# Reshaping a minibinder against a phosphate-binding protein

The binder covers a helical stretch of the target and its neighbouring loops, where aromatic and aliphatic side chains lie among lysines and glutamates. The target is the phosphate ABC transporter substrate-binding protein of Pseudoalteromonas rubra, and the binder is an 87-residue, three-helix minibinder.

Target sequence: MKAIILAGFMGLSYSSWAVDVVVHPSNTVALDKSQIEQIFLGKLKTFTGSDKAVPVSQSETSTASEEFYSKVIGRNPTQLKAYWSKLLFTGKGQPPKKLASDEEVLKTVAADPSIIGYVSSGSADGSVRVVASF

Starting binder: SEEELEELLEEFYRLAEQMLRENGNASDEVLEQLDKDFEAFKKLSYTHPEEDANYSEENMEKAVEYFVEELLKHVAKERAKRKKKKQ

Here is the predicted structure of the unmutated complex.
């Protein structure tokens, strides 16, 4: 019932992208935005506790990628290039692996409890757990 | 030192420009984006000088390759946006 009413009010929201951060279904971690940011910037290498956290990203042509870096990381492409270039130059880290699509992210996350990724809102299915939405 | 950092940053820029020219990608648009991206890289380096003391010269080529690759992807994305706008 509310979906029909919200469809009438959500005509403006069609122009906005939303992104879901996803992990393996067995991963019951709770993460806030700051922890997700730190994982994707290579500053935090574990989930809560000692379990390894391995971020995966998407191609820069992906709308999910654009939404994620804008809303969660808060850095534009120029700032991201600078950040990762410096970490590479100093040997302190490297950017997350880029996967080709929402589908590849879901497959990768569903296969490995250590992996955290993001997909477009509405793309996640029962094979993964949504830990946060933005 | 600040002088050593400045010399390393200048070398970084020259290598990036050289890679772009060797690949046939030194258009005005690309070189303009190079300047924008390099200014951000420079600003970050001067803002966090303790991190700059740990620069590795053996990693410079890897960092420049990443920087150039991402610069070209950024320009390609902006070109694609302009094509969609005109349609």

Every structure and outcome here comes from computational prediction, not measurement. Each round mutates the working design, meaning the best binder so far.

## Phenylalanine 41 to isoleucine, lysine 62 to leucine

Q: Binder Phe41, in helix 2, rests against target Ala82, Ser85, Lys86 and Phe89; binder Lys62, in helix 3, grazes target Leu88. How does this variant fare against the starting design?

A: It is predicted to fare far worse and is dropped. No reliable pose emerges, though isoleucine may cover too little of the ring's patch.

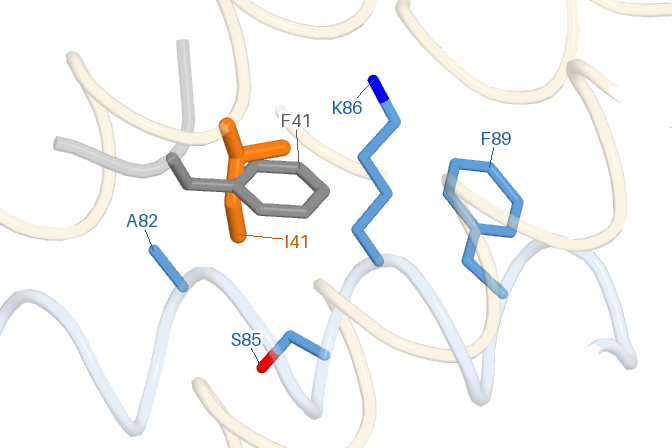
Phenylalanine 41 to isoleucine, overlaid with the old side chain gray, the new orange, and target Ala82, Ser85, Lys86 and Phe89 blue. Dashes in these pictures mark polar contacts in a single prediction; the description keeps to bonds found in a majority of the models.

## Phenylalanine 67 to methionine, glutamate 70 to phenylalanine

Q: In helix 3, binder Phe67 brushes target Lys81 and Ser85. Binder Glu70 touches target Lys81 and forms a salt bridge with target Lys98, near the like-charged target Glu60. Which binds more tightly, variant or working design?

A: The working design, by a wide predicted margin. The variant's placement is uncertain, but losing the salt bridge may contribute.

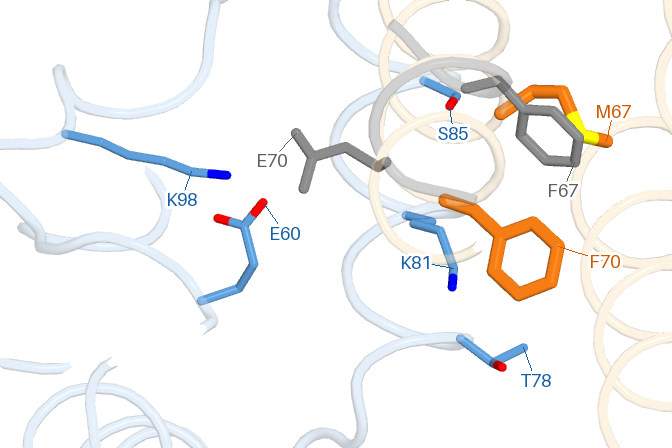
Phenylalanine 67 to methionine and glutamate 70 to phenylalanine, overlaid near target Lys81 and Lys98.

## Alanine 40 to phenylalanine, phenylalanine 41 to tryptophan

Q: In helix 2, binder Ala40 skims target Thr78 and Ala82, while binder Phe41 spans target Ala82, Ser85, Lys86 and Phe89. How does the variant stack up?

A: Far behind in predicted binding, so it is discarded. Binder Phe40 reaches target Thr78, Gln79 and Ala82, but Trp41 loses target Ser85 and Lys86. The larger neighbours may fit poorly together.

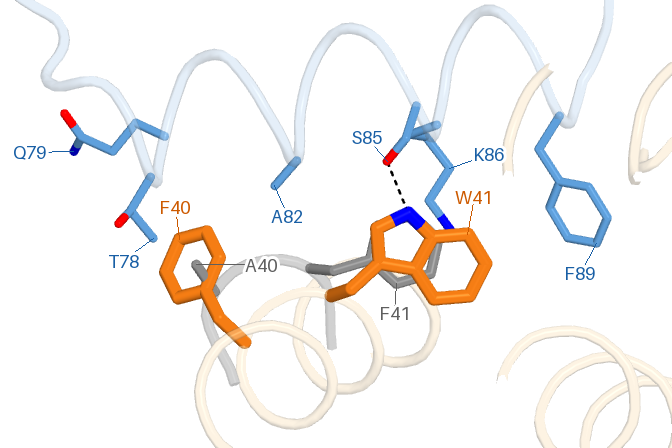
Alanine 40 to phenylalanine and phenylalanine 41 to tryptophan, beside target Thr78, Ala82 and Phe89.

## Phenylalanine 12 to glycine, lysine 62 to isoleucine

Q: Binder Phe12, in helix 1, leans on target Phe89, and binder Lys62 grazes target Leu88. Is the variant predicted to bind more strongly?

A: No, it is predicted to bind far more weakly and is dropped. It has no dependable pose; glycine probably removes hydrophobic packing and loosens the helix.

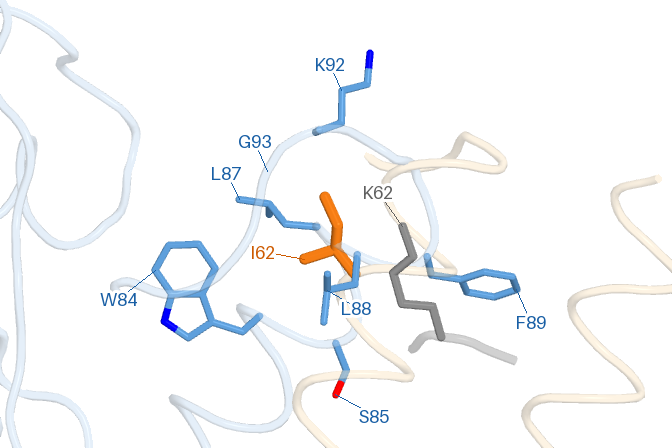
Lysine 62 to isoleucine, overlaid near target Leu88 and Phe89.

## Glutamate 50 to alanine, lysine 81 to arginine

Q: Binder Glu50, in the loop, has no lasting target contact; binder Lys81, in helix 3, pairs with target Glu66. How does the variant bind compared with the working design?

A: It is predicted to bind more tightly, and both mutations carry forward. Ala50 meets target Thr90, and Arg81 keeps the salt bridge. Binder Leu9 gains target Phe89, and binder Glu51 gains a backbone hydrogen bond to target Lys92. Alanine may let the loop settle closer, although neither mutation is tested alone.

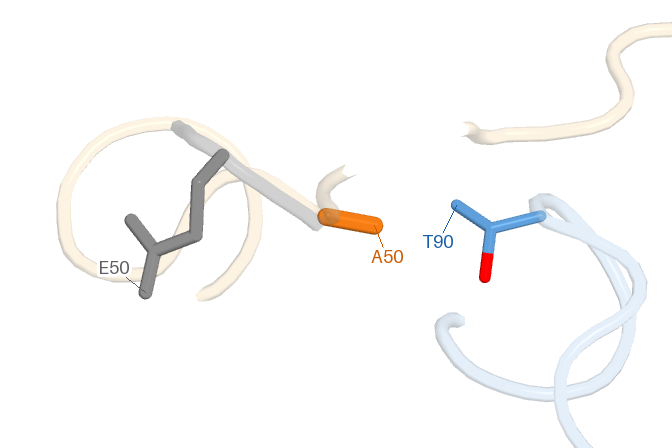
Glutamate 50 to alanine, overlaid near target Thr90.

## Leucine 44 to phenylalanine, histidine 48 to tyrosine

Q: Binder Leu44, in helix 2, contacts target Ala82, Tyr83 and Lys86; the binder loop's His48 makes a backbone hydrogen bond to that lysine. Do these mutations strengthen, weaken or preserve binding?

A: They weaken it, by this prediction, and are dropped. Those contacts persist and binder Phe67 now rests on target Lys81, leaving the decline unexplained.

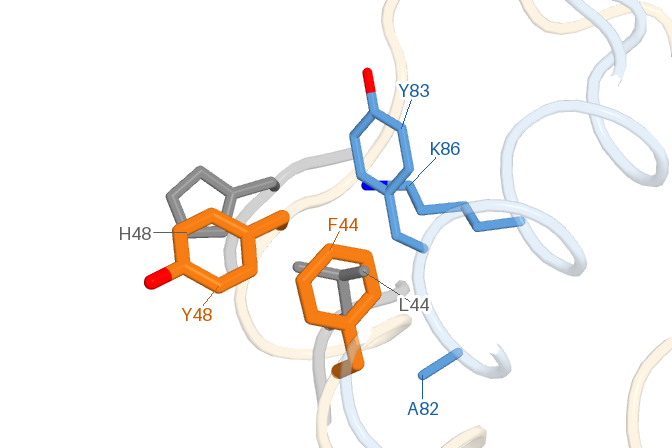
Leucine 44 to phenylalanine and histidine 48 to tyrosine, beside target Ala82, Tyr83 and Lys86.

## Leucine 44 to methionine, phenylalanine 67 to lysine

Q: Binder Leu44 covers target Ala82, Tyr83 and Lys86; binder Phe67 brushes target Lys81 and Ser85. How does the variant fare?

A: Far worse in the prediction, so it is discarded. Its pose is unresolved, but the new lysine could repel target Lys81 or disturb the binder's own packing.

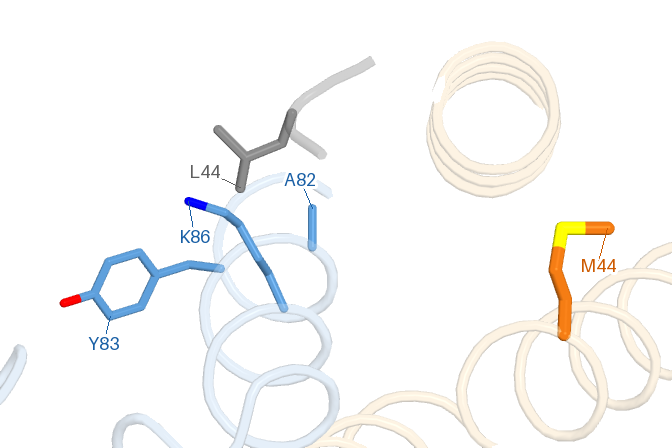
Leucine 44 to methionine, overlaid near target Ala82, Tyr83 and Lys86.

## Alanine 53 to leucine, leucine 71 to phenylalanine

Q: The binder loop's Ala53 sits against target Thr90; binder Leu71, in helix 3, just reaches target Lys81. Which design binds more tightly?

A: The working design, by a large computed margin. The variant cannot be placed reliably; added bulk may crowd the loop or helix bundle.

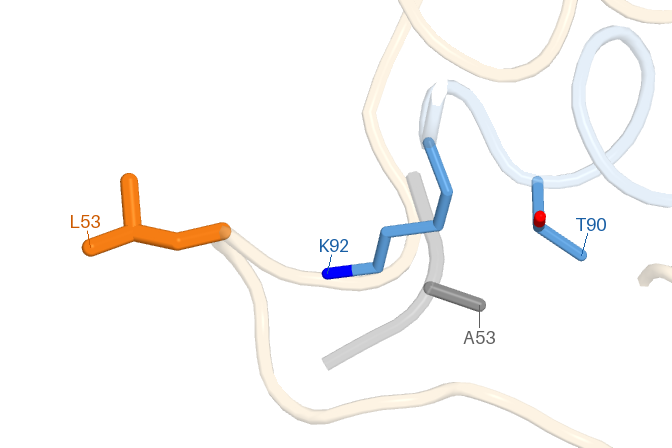
Alanine 53 to leucine, overlaid near target Thr90 and Lys92.

## Aspartate 52 to glutamine, alanine 63 to phenylalanine

Q: The binder loop's Asp52 makes a backbone hydrogen bond to target Lys92; binder Ala63, in helix 3, nestles against target Leu88 and Phe89. How does the variant stack up?

A: It is predicted to fall far behind and is dropped. No convincing pose appears, perhaps because a ring cannot fit alanine's space.

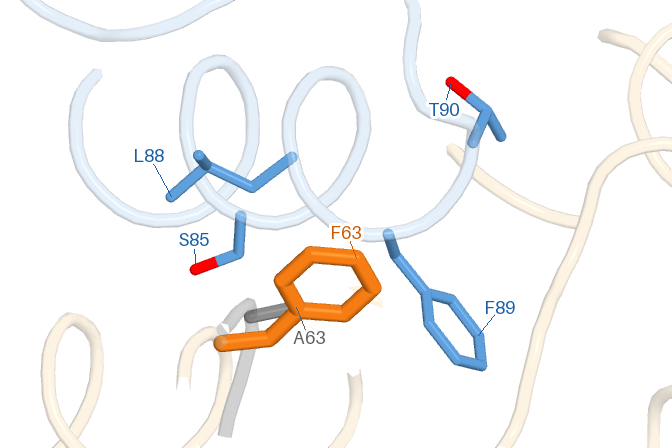
Alanine 63 to phenylalanine, beside target Leu88 and Phe89.

## Leucine 9 to methionine, glutamate 70 to glutamine

Q: Binder Leu9, in helix 1, touches target Phe89, and binder Glu70 pairs with target Lys98. Is stronger binding predicted?

A: No, far weaker binding is predicted, and the working design stays. The pose is uncertain, but glutamine keeps glutamate's size without its charge, hinting that the charge matters.

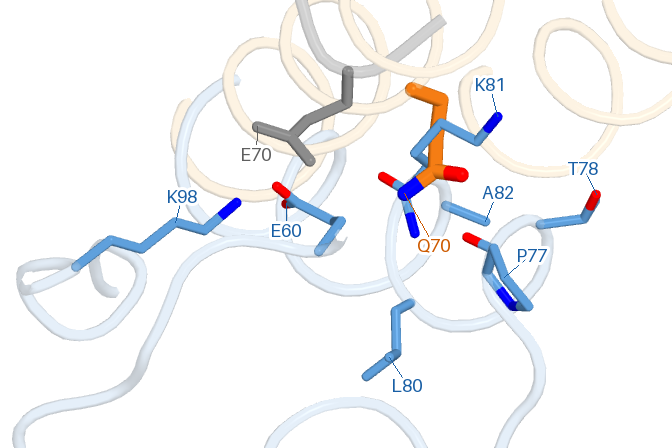
Glutamate 70 to glutamine, overlaid near target Glu60, Lys81 and Lys98.

## Asparagine 54 to aspartate, arginine 81 to isoleucine

Q: The binder loop's Asn54 hydrogen-bonds to target Thr90, backbone to backbone; binder Arg81 pairs with target Glu66. How does the variant bind by comparison?

A: More tightly, as modelled, and it becomes the working design. Asp54 keeps the backbone bond, Ile81 gives up the salt bridge, and binder His74 gains target Pro77. A more negative binder may suit this lysine-rich surface, but the mutations' contributions cannot be separated.

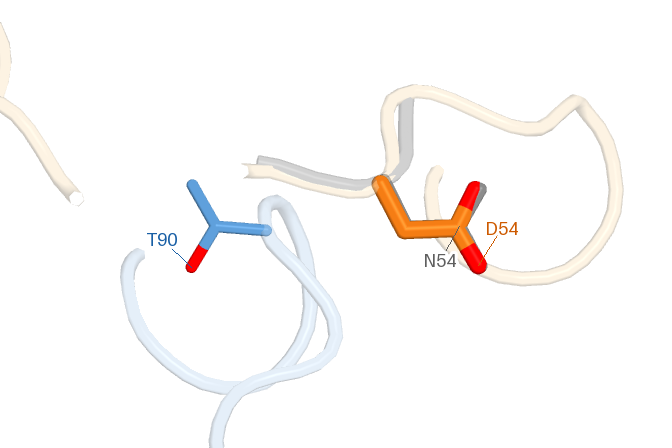
Asparagine 54 to aspartate, beside target Thr90.

## Leucine 5 to phenylalanine, lysine 36 to leucine

Q: Binder Leu5, in helix 1, grazes target Phe89; binder Lys36, in helix 2, skims target Thr78. Is binding strengthened, weakened or preserved?

A: Roughly preserved, by this prediction, so the working design stays. Phe5 remains marginal and Leu36 makes no lasting contact, suggesting peripheral positions. Losses elsewhere, including binder Asp37's hydrogen bond to target Thr78, appear tolerated.

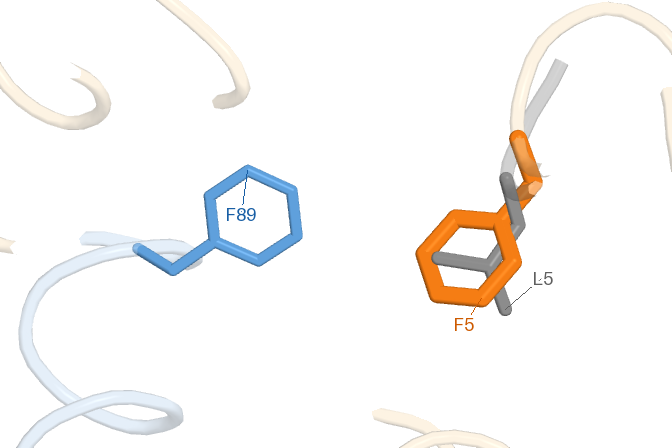
Leucine 5 to phenylalanine, beside target Phe89.

## Phenylalanine 41 to histidine, alanine 50 to glycine

Q: Binder Phe41 spans target Ala82, Ser85, Lys86 and Phe89; binder Ala50 now touches target Thr90 and Lys92. How does the variant fare?

A: Far worse, as computed, and it is dropped. His41 hydrogen-bonds to target Ser85 but loses target Ala82, while Gly50 loses its contacts. The polar bond seemingly cannot repay the lost packing.

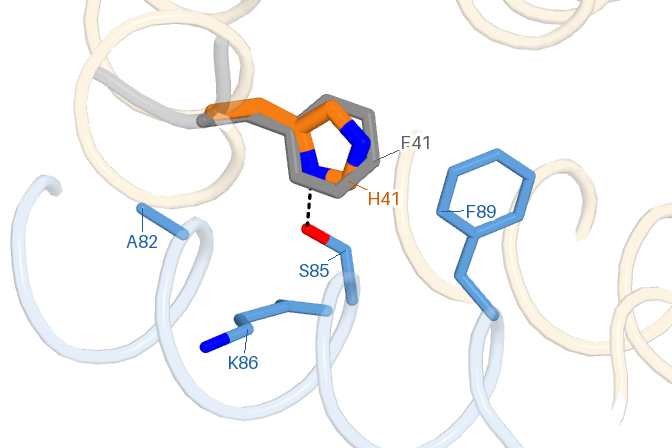
Phenylalanine 41 to histidine, beside target Ala82, Ser85, Lys86 and Phe89.

## Lysine 62 to arginine, glutamate 70 to leucine

Q: Binder Lys62 grazes target Leu88; binder Glu70 engages target Lys81 and Lys98. Which design binds more tightly?

A: The working design is predicted to, by far. Arg62 hydrogen-bonds to target Gln94 and Leu70 still touches target Lys81, but the salt bridge to target Lys98 disappears, plausibly outweighing the gain.

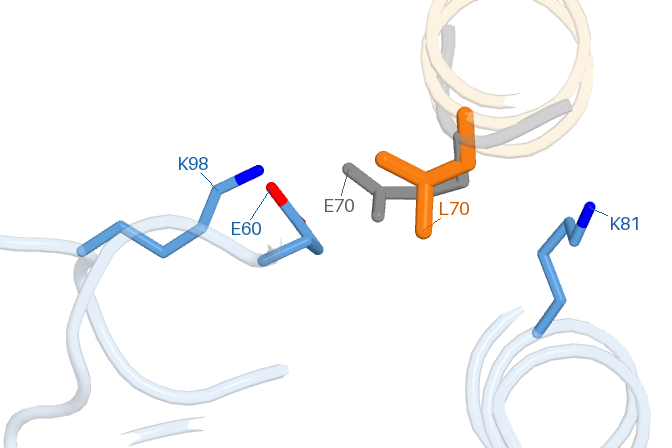
Glutamate 70 to leucine, beside target Glu60, Lys81 and Lys98.

## Leucine 5 to tyrosine, leucine 9 to tryptophan

Q: Binder Leu5 brushes target Phe89, and binder Leu9 presses against it. How does the variant stack up?

A: Behind in predicted binding, so it is discarded. Trp9 retains target Phe89 and binder Asn59 gains it, but binder Tyr5 and Leu8 lose touch. Larger rings may disrupt this cluster.

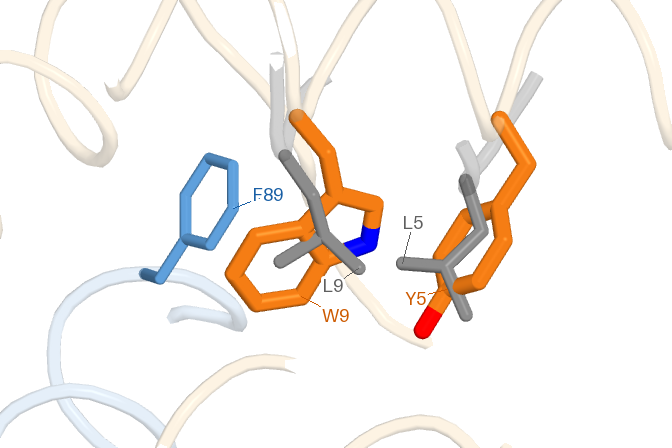
Leucine 5 to tyrosine and leucine 9 to tryptophan, beside target Phe89.

## Alanine 50 to valine, aspartate 52 to asparagine

Q: Binder Ala50 touches target Thr90 and Lys92; binder Asp52 makes a backbone hydrogen bond to the latter. Is stronger binding predicted?

A: No, predicted binding is comparable, and the working design stays. Val50 adds target Lys86 and Asn52 keeps the bond, but binder Glu51 loses its own and binder His74 leaves target Pro77. Gains and losses may cancel.

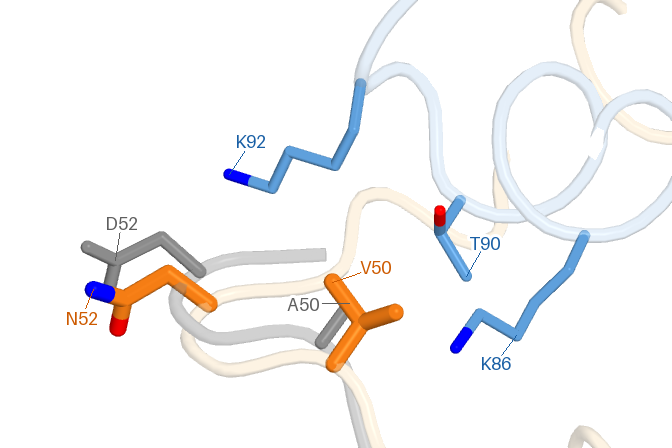
Alanine 50 to valine and aspartate 52 to asparagine, beside target Lys86, Thr90 and Lys92.

## Lysine 62 to arginine, glutamate 70 to isoleucine

Q: Binder Lys62 skims target Leu88; binder Glu70 touches target Lys81 and pairs with target Lys98. How does the variant bind by comparison?

A: More weakly, as modelled, and it is dropped. Arg62 makes only glancing contacts; Ile70 meets target Glu60 and Lys81. Binder Glu69 now pairs with target Lys98, possibly explaining why isoleucine costs less than leucine alongside the same arginine.

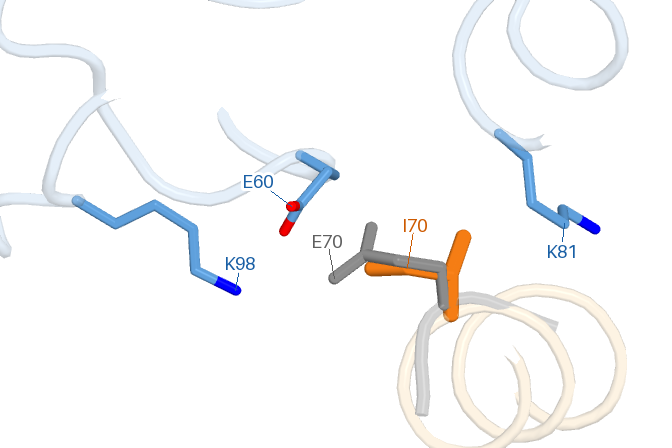
Glutamate 70 to isoleucine, beside target Glu60, Lys81 and Lys98.

## Phenylalanine 12 to leucine, tyrosine 55 to arginine

Q: Binder Phe12 leans on target Phe89; the binder loop's Tyr55 covers target Phe89 and Thr90. Is binding strengthened, weakened or preserved?

A: Greatly weakened, by this prediction, so neither mutation stays. Both new residues reach target Phe89, but Arg55 loses target Thr90 and binder Leu9 loses target Phe89. The aromatic rings probably enclose this spot better.

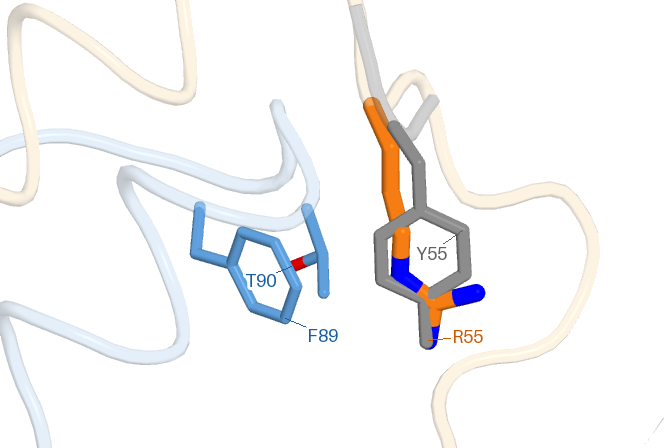
Tyrosine 55 to arginine, beside target Phe89 and Thr90.

## What this target wants from a binder

The best design carries glutamate 50 to alanine, asparagine 54 to aspartate and lysine 81 to isoleucine, and its predicted binding is far better than the start's.

Final binder: SEEELEELLEEFYRLAEQMLRENGNASDEVLEQLDKDFEAFKKLSYTHPAEDADYSEENMEKAVEYFVEELLKHVAKERAIRKKKKQ

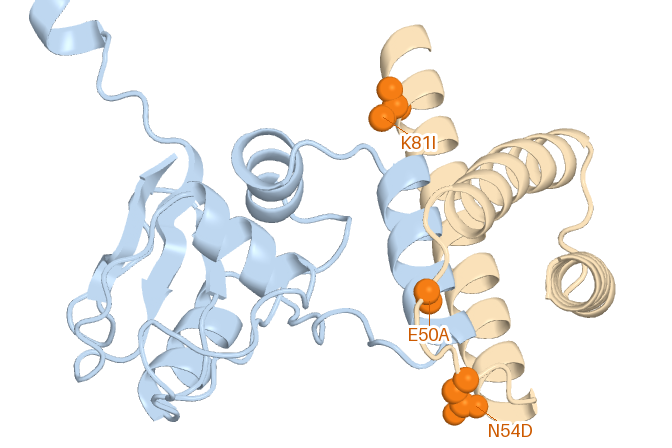
The final complex, with the target pale blue, the binder pale orange and side chains differing from the start as orange spheres.

The predictions favor a hydrophobic enclosure around target Phe89, built from binder Leu8, Leu9, Phe12, Phe41, Tyr55, Met60 and a small Ala63, with binder Leu44 and Tyr66 covering the adjoining helix surface. They favor a binder loop with backbone hydrogen bonds to target Thr90 and Lys92, compact nonpolar side chains at 50 and 53, and aspartate at 54. Acidic binder Asp37 and Glu70 pair with target Lys81 and Lys98, whereas the salt bridge from binder position 81 appears dispensable.

The predictions disfavor replacing the binder's aromatics at 12, 41 and 55, neutralizing 70, or adding bulk at 9, 53 and 63. Because every round pairs its mutations, these single-position preferences remain inferences.